# Study guide: a two-helix minibinder on a phage tail protein

Target, a phage major tail protein of the TP901-1 family from Eubacteriales (possibly one domain of it): MYINIYGERSLIMAEIGAIRSRTAQANYLKVENKFEFLGLGFKDLDEEPGAQTKSTRYINDKSTSKSITGYEWQSGFNIDQIRSEKAIDYIMKIAEEQKIGSDAETDYVIVDMDKKVTGGAPTAEEYEARQFHIAIEVNKTGSDDGLMTGEGNFHGIGDVTLGTFDVKTLTFKAKK

Starting binder, a 63-residue minibinder: GKSLEEQIDELAVEIIQIHRRMEELAEEAVGNDVEIIIEFGDLAREQRKKLDEFERLVEELNQ

Backbone model:
């Protein structure tokens, strides 16, 4: 890309700000007991932490206090139905086969690719990561410009597990 | 040598170029292509290092 310093400087600084404010992430979904990278076909994987609050006013207080009481984590997804991608085929089959309960649940890992873990084996490729157990909700299927699409949400079940993920061995290791 | 403003502008260009290469790699990743994923991670770490230096230089310029 060509950059004209005088004509595009404000756009460049805004782009730096946007880059600075986001993390570089890789996303993996467990399919048939193996984590699959979510790339081709995934147009959107936005997290919503879903912090829950409680407002309390004690007798004789002049103002309310707020506290965080929990999290209802979810992540929206928007996909093109590229069925050669195992994760996409897996997600779409949940809706097609009307899977429920534990049949619609799996593990999901978000990897911070800018936070490589040092001090492990020389061949290790470990990064800081978060693992969730999730329920997969497929809300809508359709087509866009002749391509079949899907959208829905991953819903967190229980608490996040902090740890590391090795992108070579596709293994999550909980921090303990 | 280069002025502080010139150093900042060069870093901005480098950061954006790395970001765009990372976007290309994300689009090229198919399944569990480890080589592409590792290259993405290497670029992410390089970019973070340059972003930290960019911020340091901007603070220096404003003093």
């Amino acid at each position: 890309m060509y950059i004209n310093i005088y004509g595009e400087r404000s756009l460049i600084m805004a782009e730096i700000g946007a880059i600075r404010s986001r993390t570089a992430q890789a996303n993996y979904l467990k399919v048939e007991n193996k984590f699959e990278f979510l790339g081709l076909g995934f147009k959107d994987l936005d997290e919503e932490p879903g912090a829950q609050t409680k407002s309390t006013r004690y007798i004789n207080d002049k103002s309310t206090s707020k506290s965080i009481t929990g999290y209802e984590w979810q992540s929206g997804f928007n996909i093109d139905q590229i069925r050669s991608e195992k994760a996409i085929d897996y997600i779409m089959k949940i809706a097609e086969e009307q899977k429920i309960g534990s049949d619609a649940e799996t593990d999901y890992v978000i990897v911070d690719m800018d936070k490589k873990v040092t001090g492990g084996a020389p061949t290790a490729e470990e990064y800081e990561a978060r693992q969730f157990h999730i329920a997969i909700e497929v809300n809508k299927t359709g087509s866009d410009d002749g391509l079949m699409t899907g959208e829905g949400n991953f819903h967190g079940i229980g608490d996040v597990t902090l740890g590391t993920f090795d992108v070579k061995t596709l293994t999550f290791k909980a921090k303990k | 040598g280069k002025s502080l403003e010139e150093q900042i502008d060069e870093l901005a260009v480098e950061i954006i170029q790395i970001h765009r290469r990372m976007e290309e790699l994300a689009e090229e990743a198919v399944g569990n292509d480890v080589e592409i994923i590792i290259e993405f991670g290497d670029l992410a770490r390089e970019q973070r290092k340059k972003l930290d230096e960019f911020e340091r230089l901007v603070e220096e310029l404003n003093q």

Major tail proteins stack to form the tube of a phage tail. The binder lays two helices, joined by a loop, on the target. Helix 1 faces a target helix that offers I12, E15, I16, I19 and R20, with R9 at one end. Helix 2 also reaches the strands and loops around A26, F37, M113, D114, K116, E125, Y127 and K168. The binder's loop sits near target F37 and L40. The site is thus a greasy surface edged with charges of both signs.

Structures and outcomes alike are computed, not measured: the effect of each swap is inferred from how favorably a structure prediction model rates the interface. Each step is compared with the baseline, the best design so far.

## Step 1: I15L/R20Y/F40L/G41N

On helix 1, binder I15 packs against target I16 and I19, while R20 just grazes E15. On helix 2, F40 packs against A24 and M113, and G41 lightly meets M113 and Y127. What happens when all four change together?

Result: predicted affinity falls, and the baseline stays. The model finds no pose it trusts, so the new contacts can't be read. The swaps alter size, charge and polarity at once, and nothing here separates them.

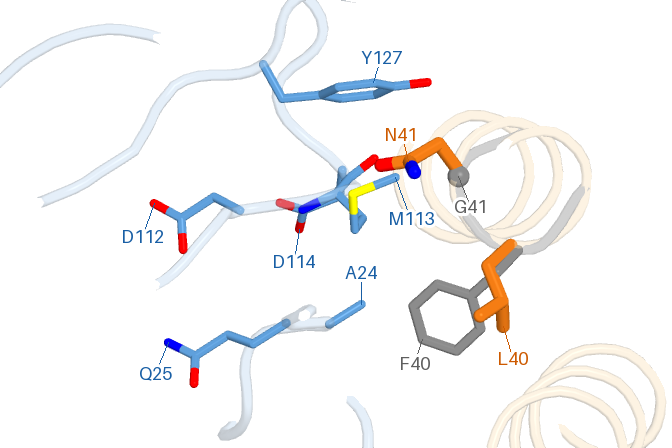
G41N and F40L, laid onto the earlier design's pose, near target A24, Q25, D112, M113, D114 and Y127 (old side chains gray, new ones orange, target residues blue). These views use one predicted model apiece and draw its polar contacts as dashes; the description keeps to bonds found in a majority of the models.

## Step 2: V34S/F40L

Both positions are on helix 2. Binder V34 packs against target K168, and F40 against A24 and M113. Does a small polar residue at 34, with a leucine at 40, shift the balance?

Result: the design ranks about level with the baseline, which is kept. S34 still touches K168. L40 holds M113 but loses A24, perhaps because leucine is smaller than phenylalanine. Binder R48 also loses its packing on D114, yet the prediction hardly moves.

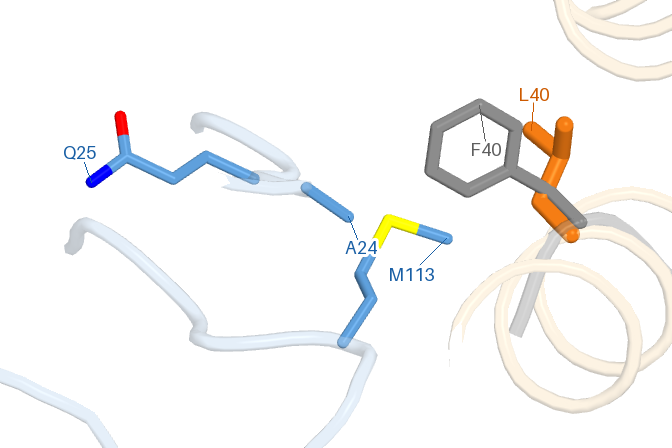
F40L beside target A24, Q25 and M113.

## Step 3: A12V/L51Q

Binder A12, on helix 1, packs against target I16. L51, on helix 2, lies against R20. One swap adds a little grease, and the other trades grease for polarity. Do they matter?

Result: no real change in predicted affinity, so neither swap is carried forward. V12 now meets I12 instead of I16, and Q51 adds a hydrogen bond to R20 while still packing on it. A polar side chain plausibly suits a charged neighbor, but any benefit is too small to show in this pair.

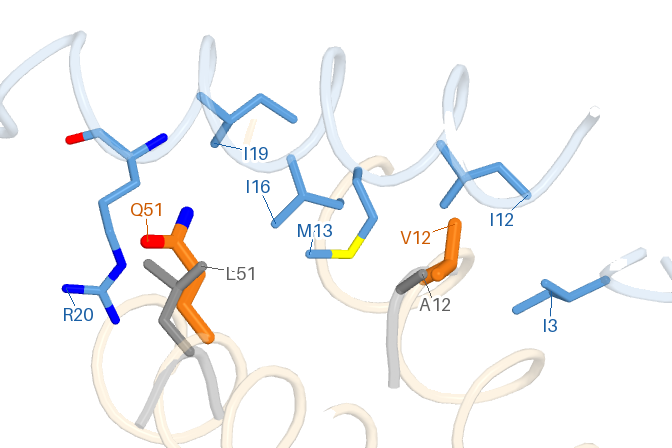
L51Q and A12V near target I3, I12, M13, I16, I19 and R20.

## Step 4: I38L/L51Y

On helix 2, binder I38 packs against target E125 and K168, and L51 against R20. What does a reshaped aliphatic at 38 do alongside an aromatic at 51?

Result: predicted affinity is essentially unchanged, and the baseline stands. L38 keeps E125 but not K168. Y51 reaches both I16 and R20, and binder R45 gains a hydrogen bond to Y127. Against that, D52 loses its salt bridge with R20 and R48 its packing on D114. Gains and losses may roughly cancel.

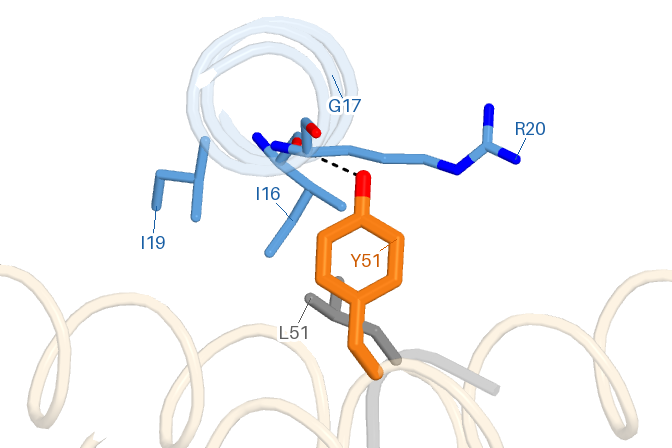
L51Y near target I16, G17, I19 and R20.

## Step 5: I16W/A44L

Binder I16, on helix 1, packs against target E15 and I16. A44, on helix 2, packs against D114. Is there room for something larger at both?

Result: the pair ranks worse, and the baseline holds. No trusted pose emerges, so the contacts can't say which swap matters. Both new side chains are bulkier, and crowding is a reasonable suspicion, but only that.

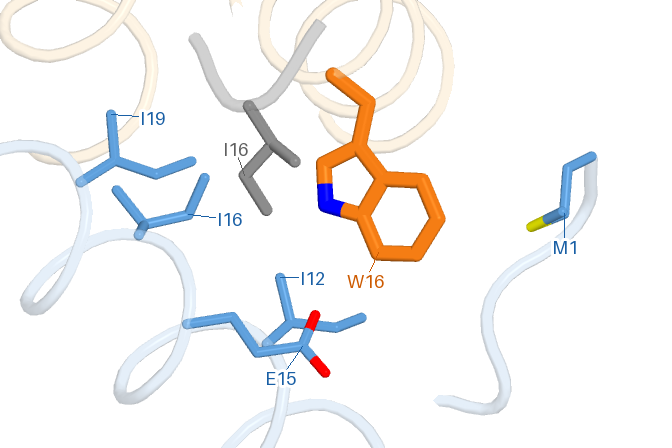
I16W near target M1, I12, E15, I16 and I19.

## Step 6: D9N/G41A

Binder D9, on helix 1, forms a salt bridge with target R9. G41, on helix 2, only brushes M113 and Y127. What if the charge at 9 goes while a methyl group arrives at 41?

Result: the two designs rank about the same, and the baseline remains. N9 packs on I3 and no longer pairs with R9, as expected once its charge is gone. A41 packs more firmly on M113 and Y127. One effect may offset the other, but the pair can't prove it.

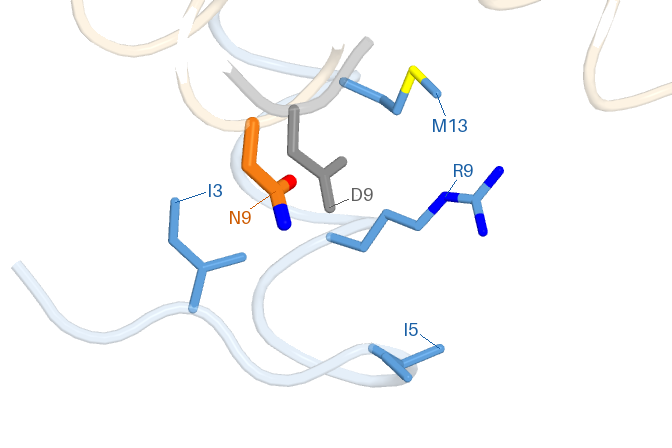
D9N near target I3, I5, R9 and M13.

## Step 7: A29F/G31A/N32Y/R48Q

Three of these sit in the binder's loop. A29 packs on target F37, G31 skims F37 and E85, and N32 packs on L170 and hydrogen-bonds to E36 and to the backbone of F35 and F37. On helix 2, R48 forms a salt bridge with D114 but lies close to like-charged K115. Can the loop take more bulk while R48 gives up its charge?

Result: a predicted loss, so none of the four is kept. The model reaches no dependable pose. The set puts N32's hydrogen bonds and R48's salt bridge at risk and enlarges the loop, and no single cause can be isolated.

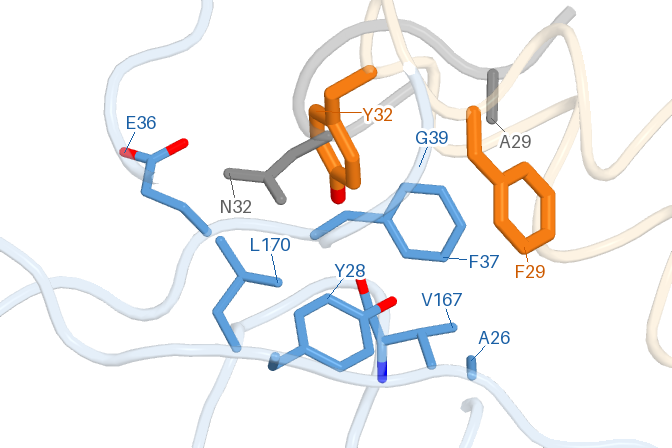
N32Y and A29F, laid onto the earlier design's pose, near target A26, Y28, E36, F37, G39, V167 and L170.

## Step 8: I15F/V34L

Binder I15 packs against target I16 and I19 from helix 1, and V34 against K168 from helix 2. Both swaps stay greasy but add size. Is greasiness enough?

Result: predicted affinity drops, and the baseline is unchanged. Again there is no pose to rely on. Extra size may fit poorly at one or both positions, though the pair leaves open which.

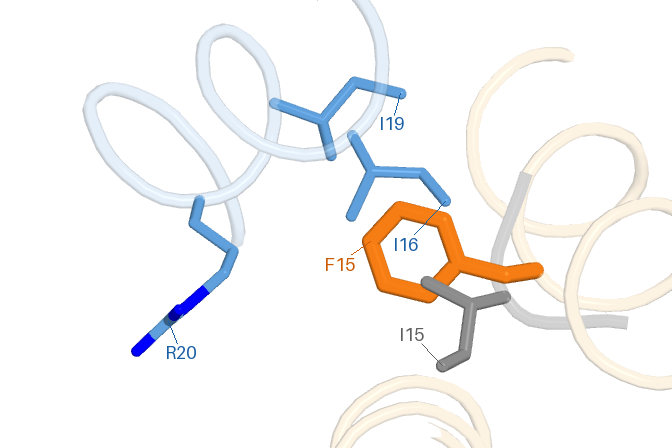
I15F near target I16, I19 and R20.

## Step 9: G41F/F54L

Both positions are on helix 2. Binder G41 barely meets target M113 and Y127, and F54 packs against M13 and I16. What follows when an aromatic appears at 41 and one disappears at 54?

Result: the design ranks better and becomes the new baseline, carrying F41 and L54. The binder's pose shifts. F41 packs on A24, Q25, A26, F37 and M113, while L54 keeps I16. R45 gains a hydrogen bond to the backbone of M113, though A12 and I15 lose packing on helix 1. The likeliest reason is the large greasy surface F41 adds where glycine had no side chain.

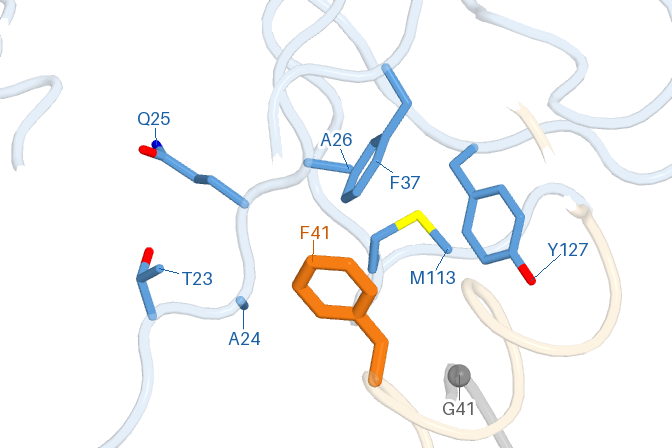
G41F among target T23, A24, Q25, A26, F37, M113 and Y127.

## Step 10: A26K/V58E

Binder A26, at the end of helix 1, hardly meets target L40. V58, late in helix 2, has no lasting contact. Both become charged. Does the edge of the site reward that?

Result: a predicted gain, and K26 and E58 join the baseline. K26 packs along F37 and G39, and E58 forms a salt bridge with R20. Opposite charges plausibly help at 58, though the two swaps are not tested apart. The pose moves again, with I15 back on I16 and L51 back on R20.

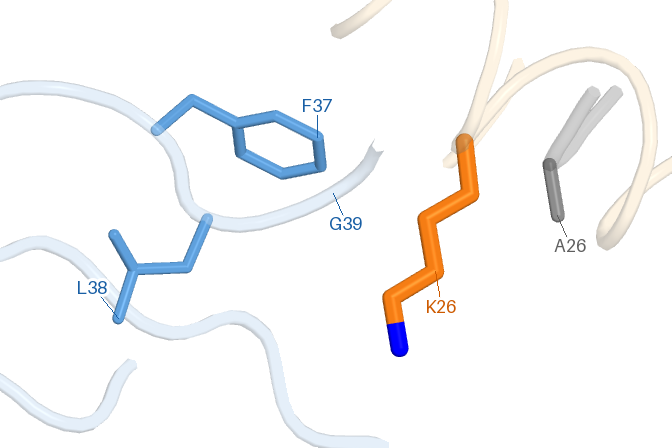
A26K near target F37, L38 and G39.

## Step 11: F40Y/R48K

On helix 2, binder F40 packs on target F37 and M113, and R48 packs on and forms a salt bridge with D114. The swaps are mild: one adds a hydroxyl, the other keeps the positive charge. Is mild the same as harmless?

Result: predicted affinity falls heavily, and the baseline stays put. Neither Y40 nor K48 holds a lasting target contact, though binder F41 regains A24. The lost contacts match the drop, but such conservative chemistry doesn't explain why they vanish.

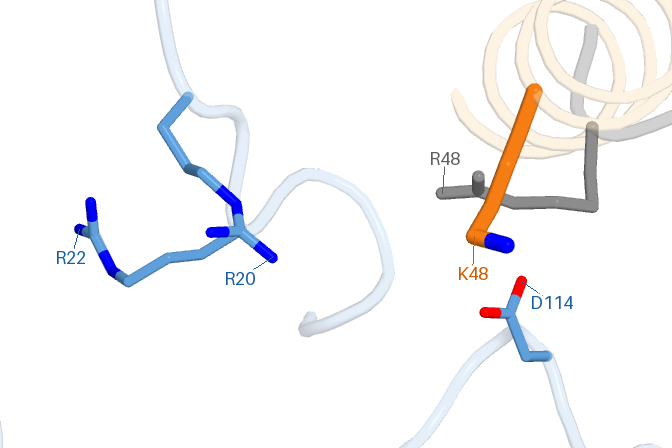
R48K near target R20, R22 and D114.

## Step 12: R45Q/L51Y/E55Q/E58F

All four are on helix 2. Binder R45 hydrogen-bonds to target Y127 but sits near like-charged K116. L51 packs on R20, E55 grazes it, and E58 forms a salt bridge with it. What happens when three charges leave and two aromatics arrive?

Result: the foursome ranks worse, and the baseline remains. Q45 and Q55 have no steady contact, Y51 moves to I16, and F58 packs on M13. With no acid left at 55 or 58, R20 loses its charged partner there, which may contribute.

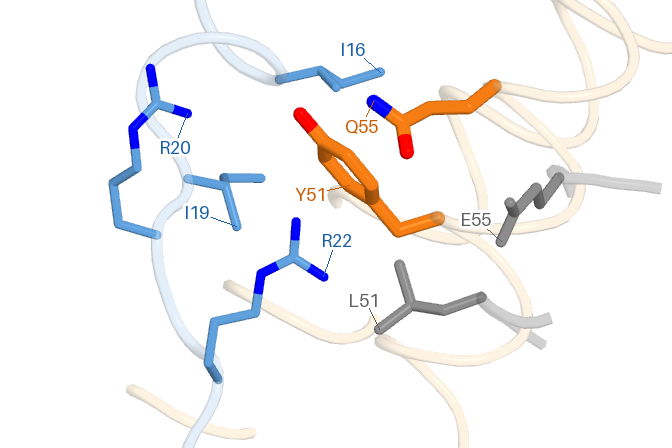
L51Y and E55Q near target I16, I19, R20 and R22.

## Step 13: D9N/I15W

Both are on helix 1. Binder D9 holds a salt bridge with target R9, and I15 packs against I16 and I19. Can the helix lose that charge and carry a much larger side chain?

Result: a large predicted loss, with the baseline untouched. N9 merely grazes I5. W15 still packs on I16 and I19, and V13 and F40 even gain contacts. The missing salt bridge may cost something, but the contacts don't account for so big a fall.

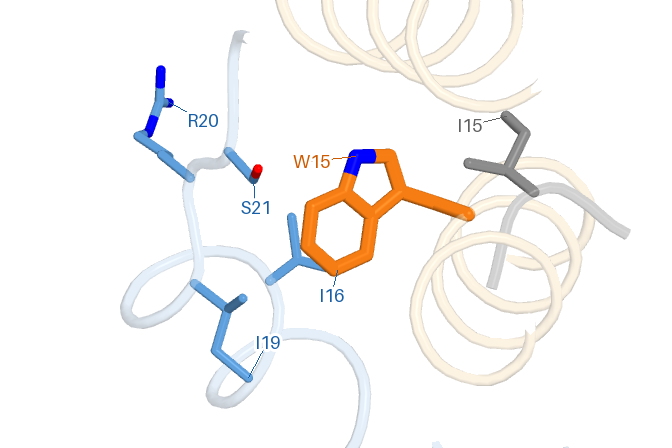
I15W near target I16, I19, R20 and S21.

## Step 14: I16L/F40Y/Q47R/R48K

Binder I16, on helix 1, packs on target I12, E15 and I16. On helix 2, F40 packs on F37 and M113, Q47 brushes I19, and R48 packs on and pairs with D114. F40Y and R48K return from Step 11, now with two companions. Does the company change the answer?

Result: the design ranks better, and all four swaps enter the baseline. L16 and Y40 keep their predecessors' contacts, R47 packs on I19, and K48 stays on D114 without the salt bridge. L51 lets go of R20. Swaps that fared badly as a pair are tolerated here, so their effect seems to depend on context, but the contacts don't reveal how.

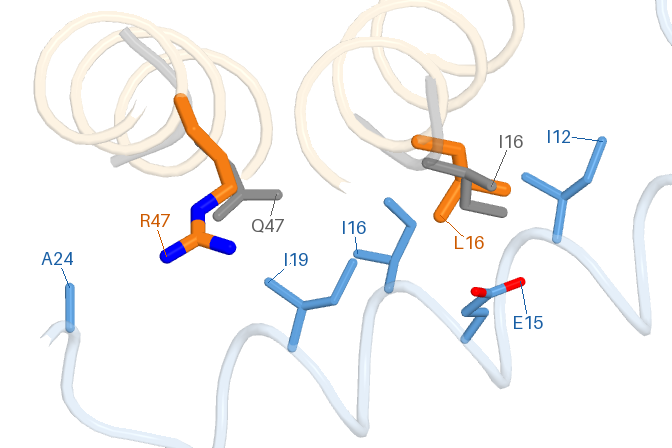
I16L and Q47R near target I12, E15, I16, I19 and A24.

## Step 15: V13L/L16F/Y40M/A44M

On helix 1, binder V13 lightly touches target I12, and L16 packs on I12, E15 and I16. On helix 2, Y40 packs on F37 and M113, and A44 on M113. All four replacements are greasy. Does the site welcome them?

Result: predicted affinity falls sharply, and the baseline is kept. F16 loses I16, while M40 and M44 keep their contacts and M44 adds A24. Elsewhere, A12 loses I16, R20 its salt bridge with E15, and K26 its packing on F37. The larger side chains may disturb the fit of helix 1, though four swaps blur the cause.

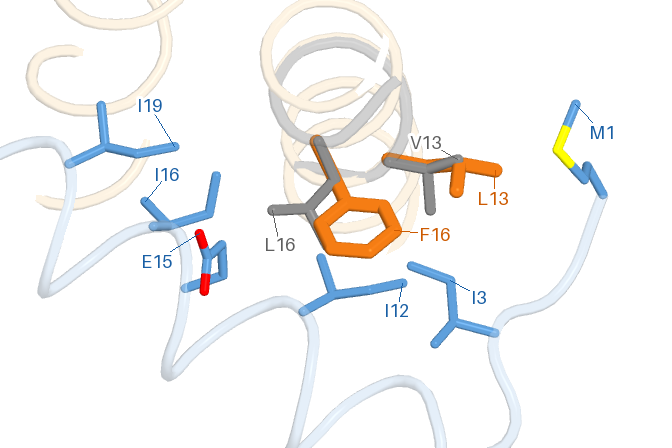
L16F and V13L near target M1, I3, I12, E15, I16 and I19.

## Step 16: D9N/E10R

At the start of helix 1, binder D9 packs on and forms a salt bridge with target R9, while E10 has no steady contact. What if one acid becomes neutral and its neighbor turns positive?

Result: the pair ranks worse, leaving the baseline as it was. N9 keeps a hydrogen bond to R9, but the salt bridge is gone, and R10 finds no steady partner. Less negative charge beside a positive target residue is a plausible reason.

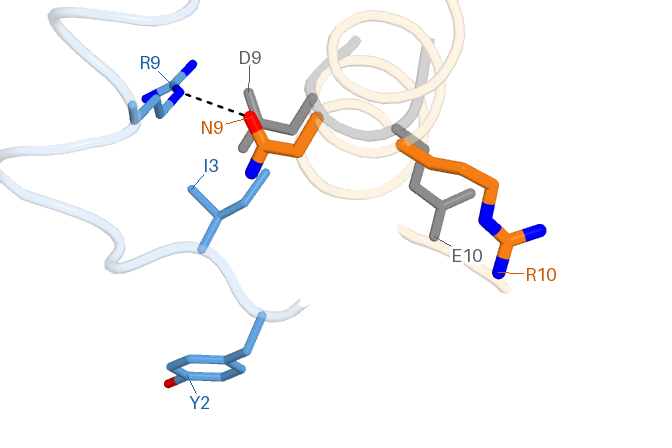
D9N and E10R near target Y2, I3 and R9.

## Step 17: H19Y/I37K

Binder H19, on helix 1, packs on target I19. I37, on helix 2, packs on F37. What does a lysine do in that greasy spot, with a tyrosine at 19?

Result: predicted affinity falls by a wide margin, so neither swap survives. K37 makes hydrogen bonds to the backbone of T23 and Q25 and touches F37 and M113, while Y19 moves to L11 and A14. Binder K26, E27 and V30 lose contacts with F37 or L40. New hydrogen bonds don't rescue the design, perhaps because a charge is costly among greasy neighbors.

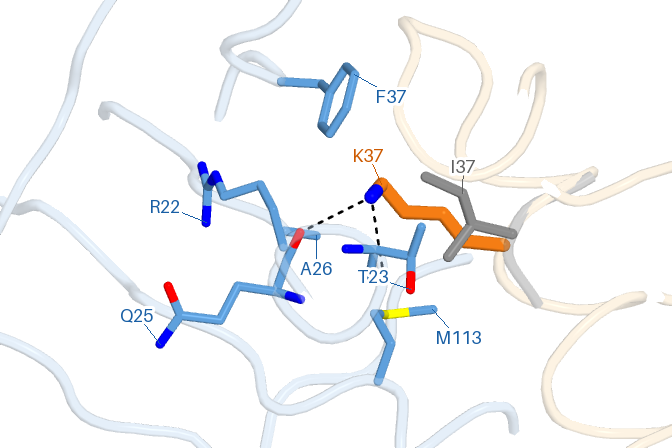
I37K near target R22, T23, Q25, A26, F37 and M113, with the old binder laid onto the new pose.

## Step 18: L16I/R20L/E27V/F41V

On helix 1, binder L16 packs on target I12, E15 and I16, R20 forms a salt bridge with E15, and E27 packs on L40. On helix 2, F41 packs on A26, V111, M113, Y127 and V167. How much do these side chains matter together?

Result: a large predicted loss, and the baseline stands. V41 retains only M113 and Y127, and L20 has no steady contact. I16 keeps I12 and E15, and V27 keeps L40. The lost aromatic surface at 41 and lost charge at 20 are the likeliest costs, though their shares are unknown.

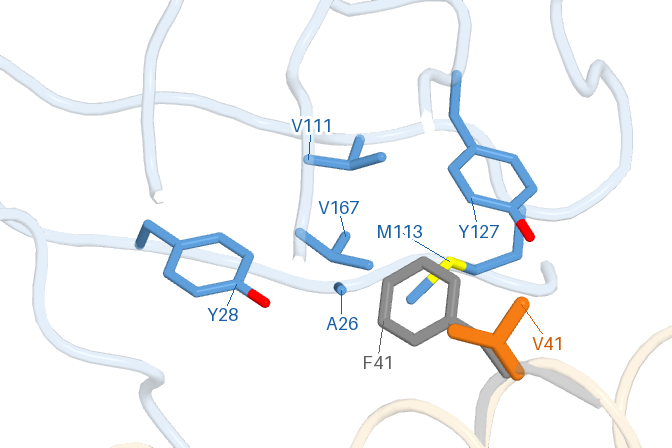
F41V near target A26, Y28, V111, M113, Y127 and V167.

## Step 19: L16I/V30G/I38Q/R45Q

Binder L16, on helix 1, packs on target I12, E15 and I16. V30, in the loop, packs on L40 and E85. On helix 2, I38 packs on K168, while R45 packs on K116 despite the like charge and hydrogen-bonds to Y127. What do an isoleucine, a glycine and two glutamines bring?

Result: the design ranks better, and all four swaps are adopted. I16 adds I3 to its contacts. Q38 hydrogen-bonds to E125 and K168, and Q45 to the backbone of M113. G30 touches little, but A29 and G31 gain backbone hydrogen bonds, to L40 and E85. Neutral polar side chains plausibly suit this mixed-charge edge, and Q45 removes the clash of charge with K116.

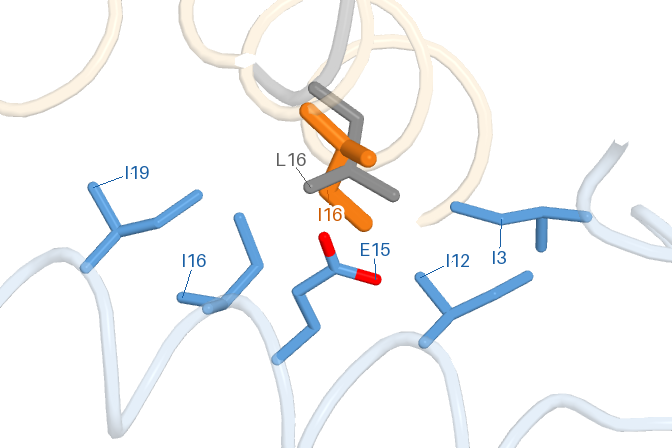
L16I near target I3, I12, E15, I16 and I19.

## The final design

This last baseline is the best overall, and it ranks far better than the starting design in predicted affinity.

Final binder: GKSLEEQIDELAVEIIQIHRRMEELKEEAGGNDVEIIQEYFDLAQERKKKLDELERLEEELNQ

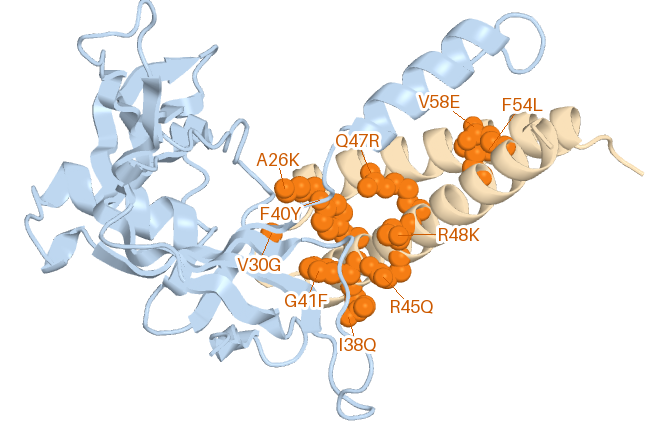
The whole final complex, with the target pale blue, the binder pale orange and side chains that differ from the start shown as orange spheres.

## What this target wants from a binder

The predictions favor a greasy core with a charged or polar rim. On helix 1, binder A12, I15, I16 and H19 cover target I12, I16 and I19. Medium aliphatics look best at 15 and 16: every set with an aromatic there ranks worse, though none tests it alone. Isoleucine and leucine at 16 both appear in improved designs.

On helix 2, I37, Y40, F41 and A44 cover F37, A26, M113, Y127 and V167, while L54 meets I16. A large aromatic at 41 has the clearest support, gained in one improved pair and missing from one much weaker set. Lysine at 37 is best avoided, with the caution that H19Y came with it.

Around the rim, opposite charges pair up: D9 with R9, R20 with E15, E58 with R20, and R47 with D114. D9N never appears in a better-ranked design. Glutamines at 38 and 45 suit the edge near E125, K168 and K116, although R45Q also appears in a losing set. The loop seems to prefer small residues at 29 to 31, on grouped evidence only. Position 51 tolerates several side chains, so it is a poor place to seek large gains. Most swaps came in company, so these are leanings to test, not rules.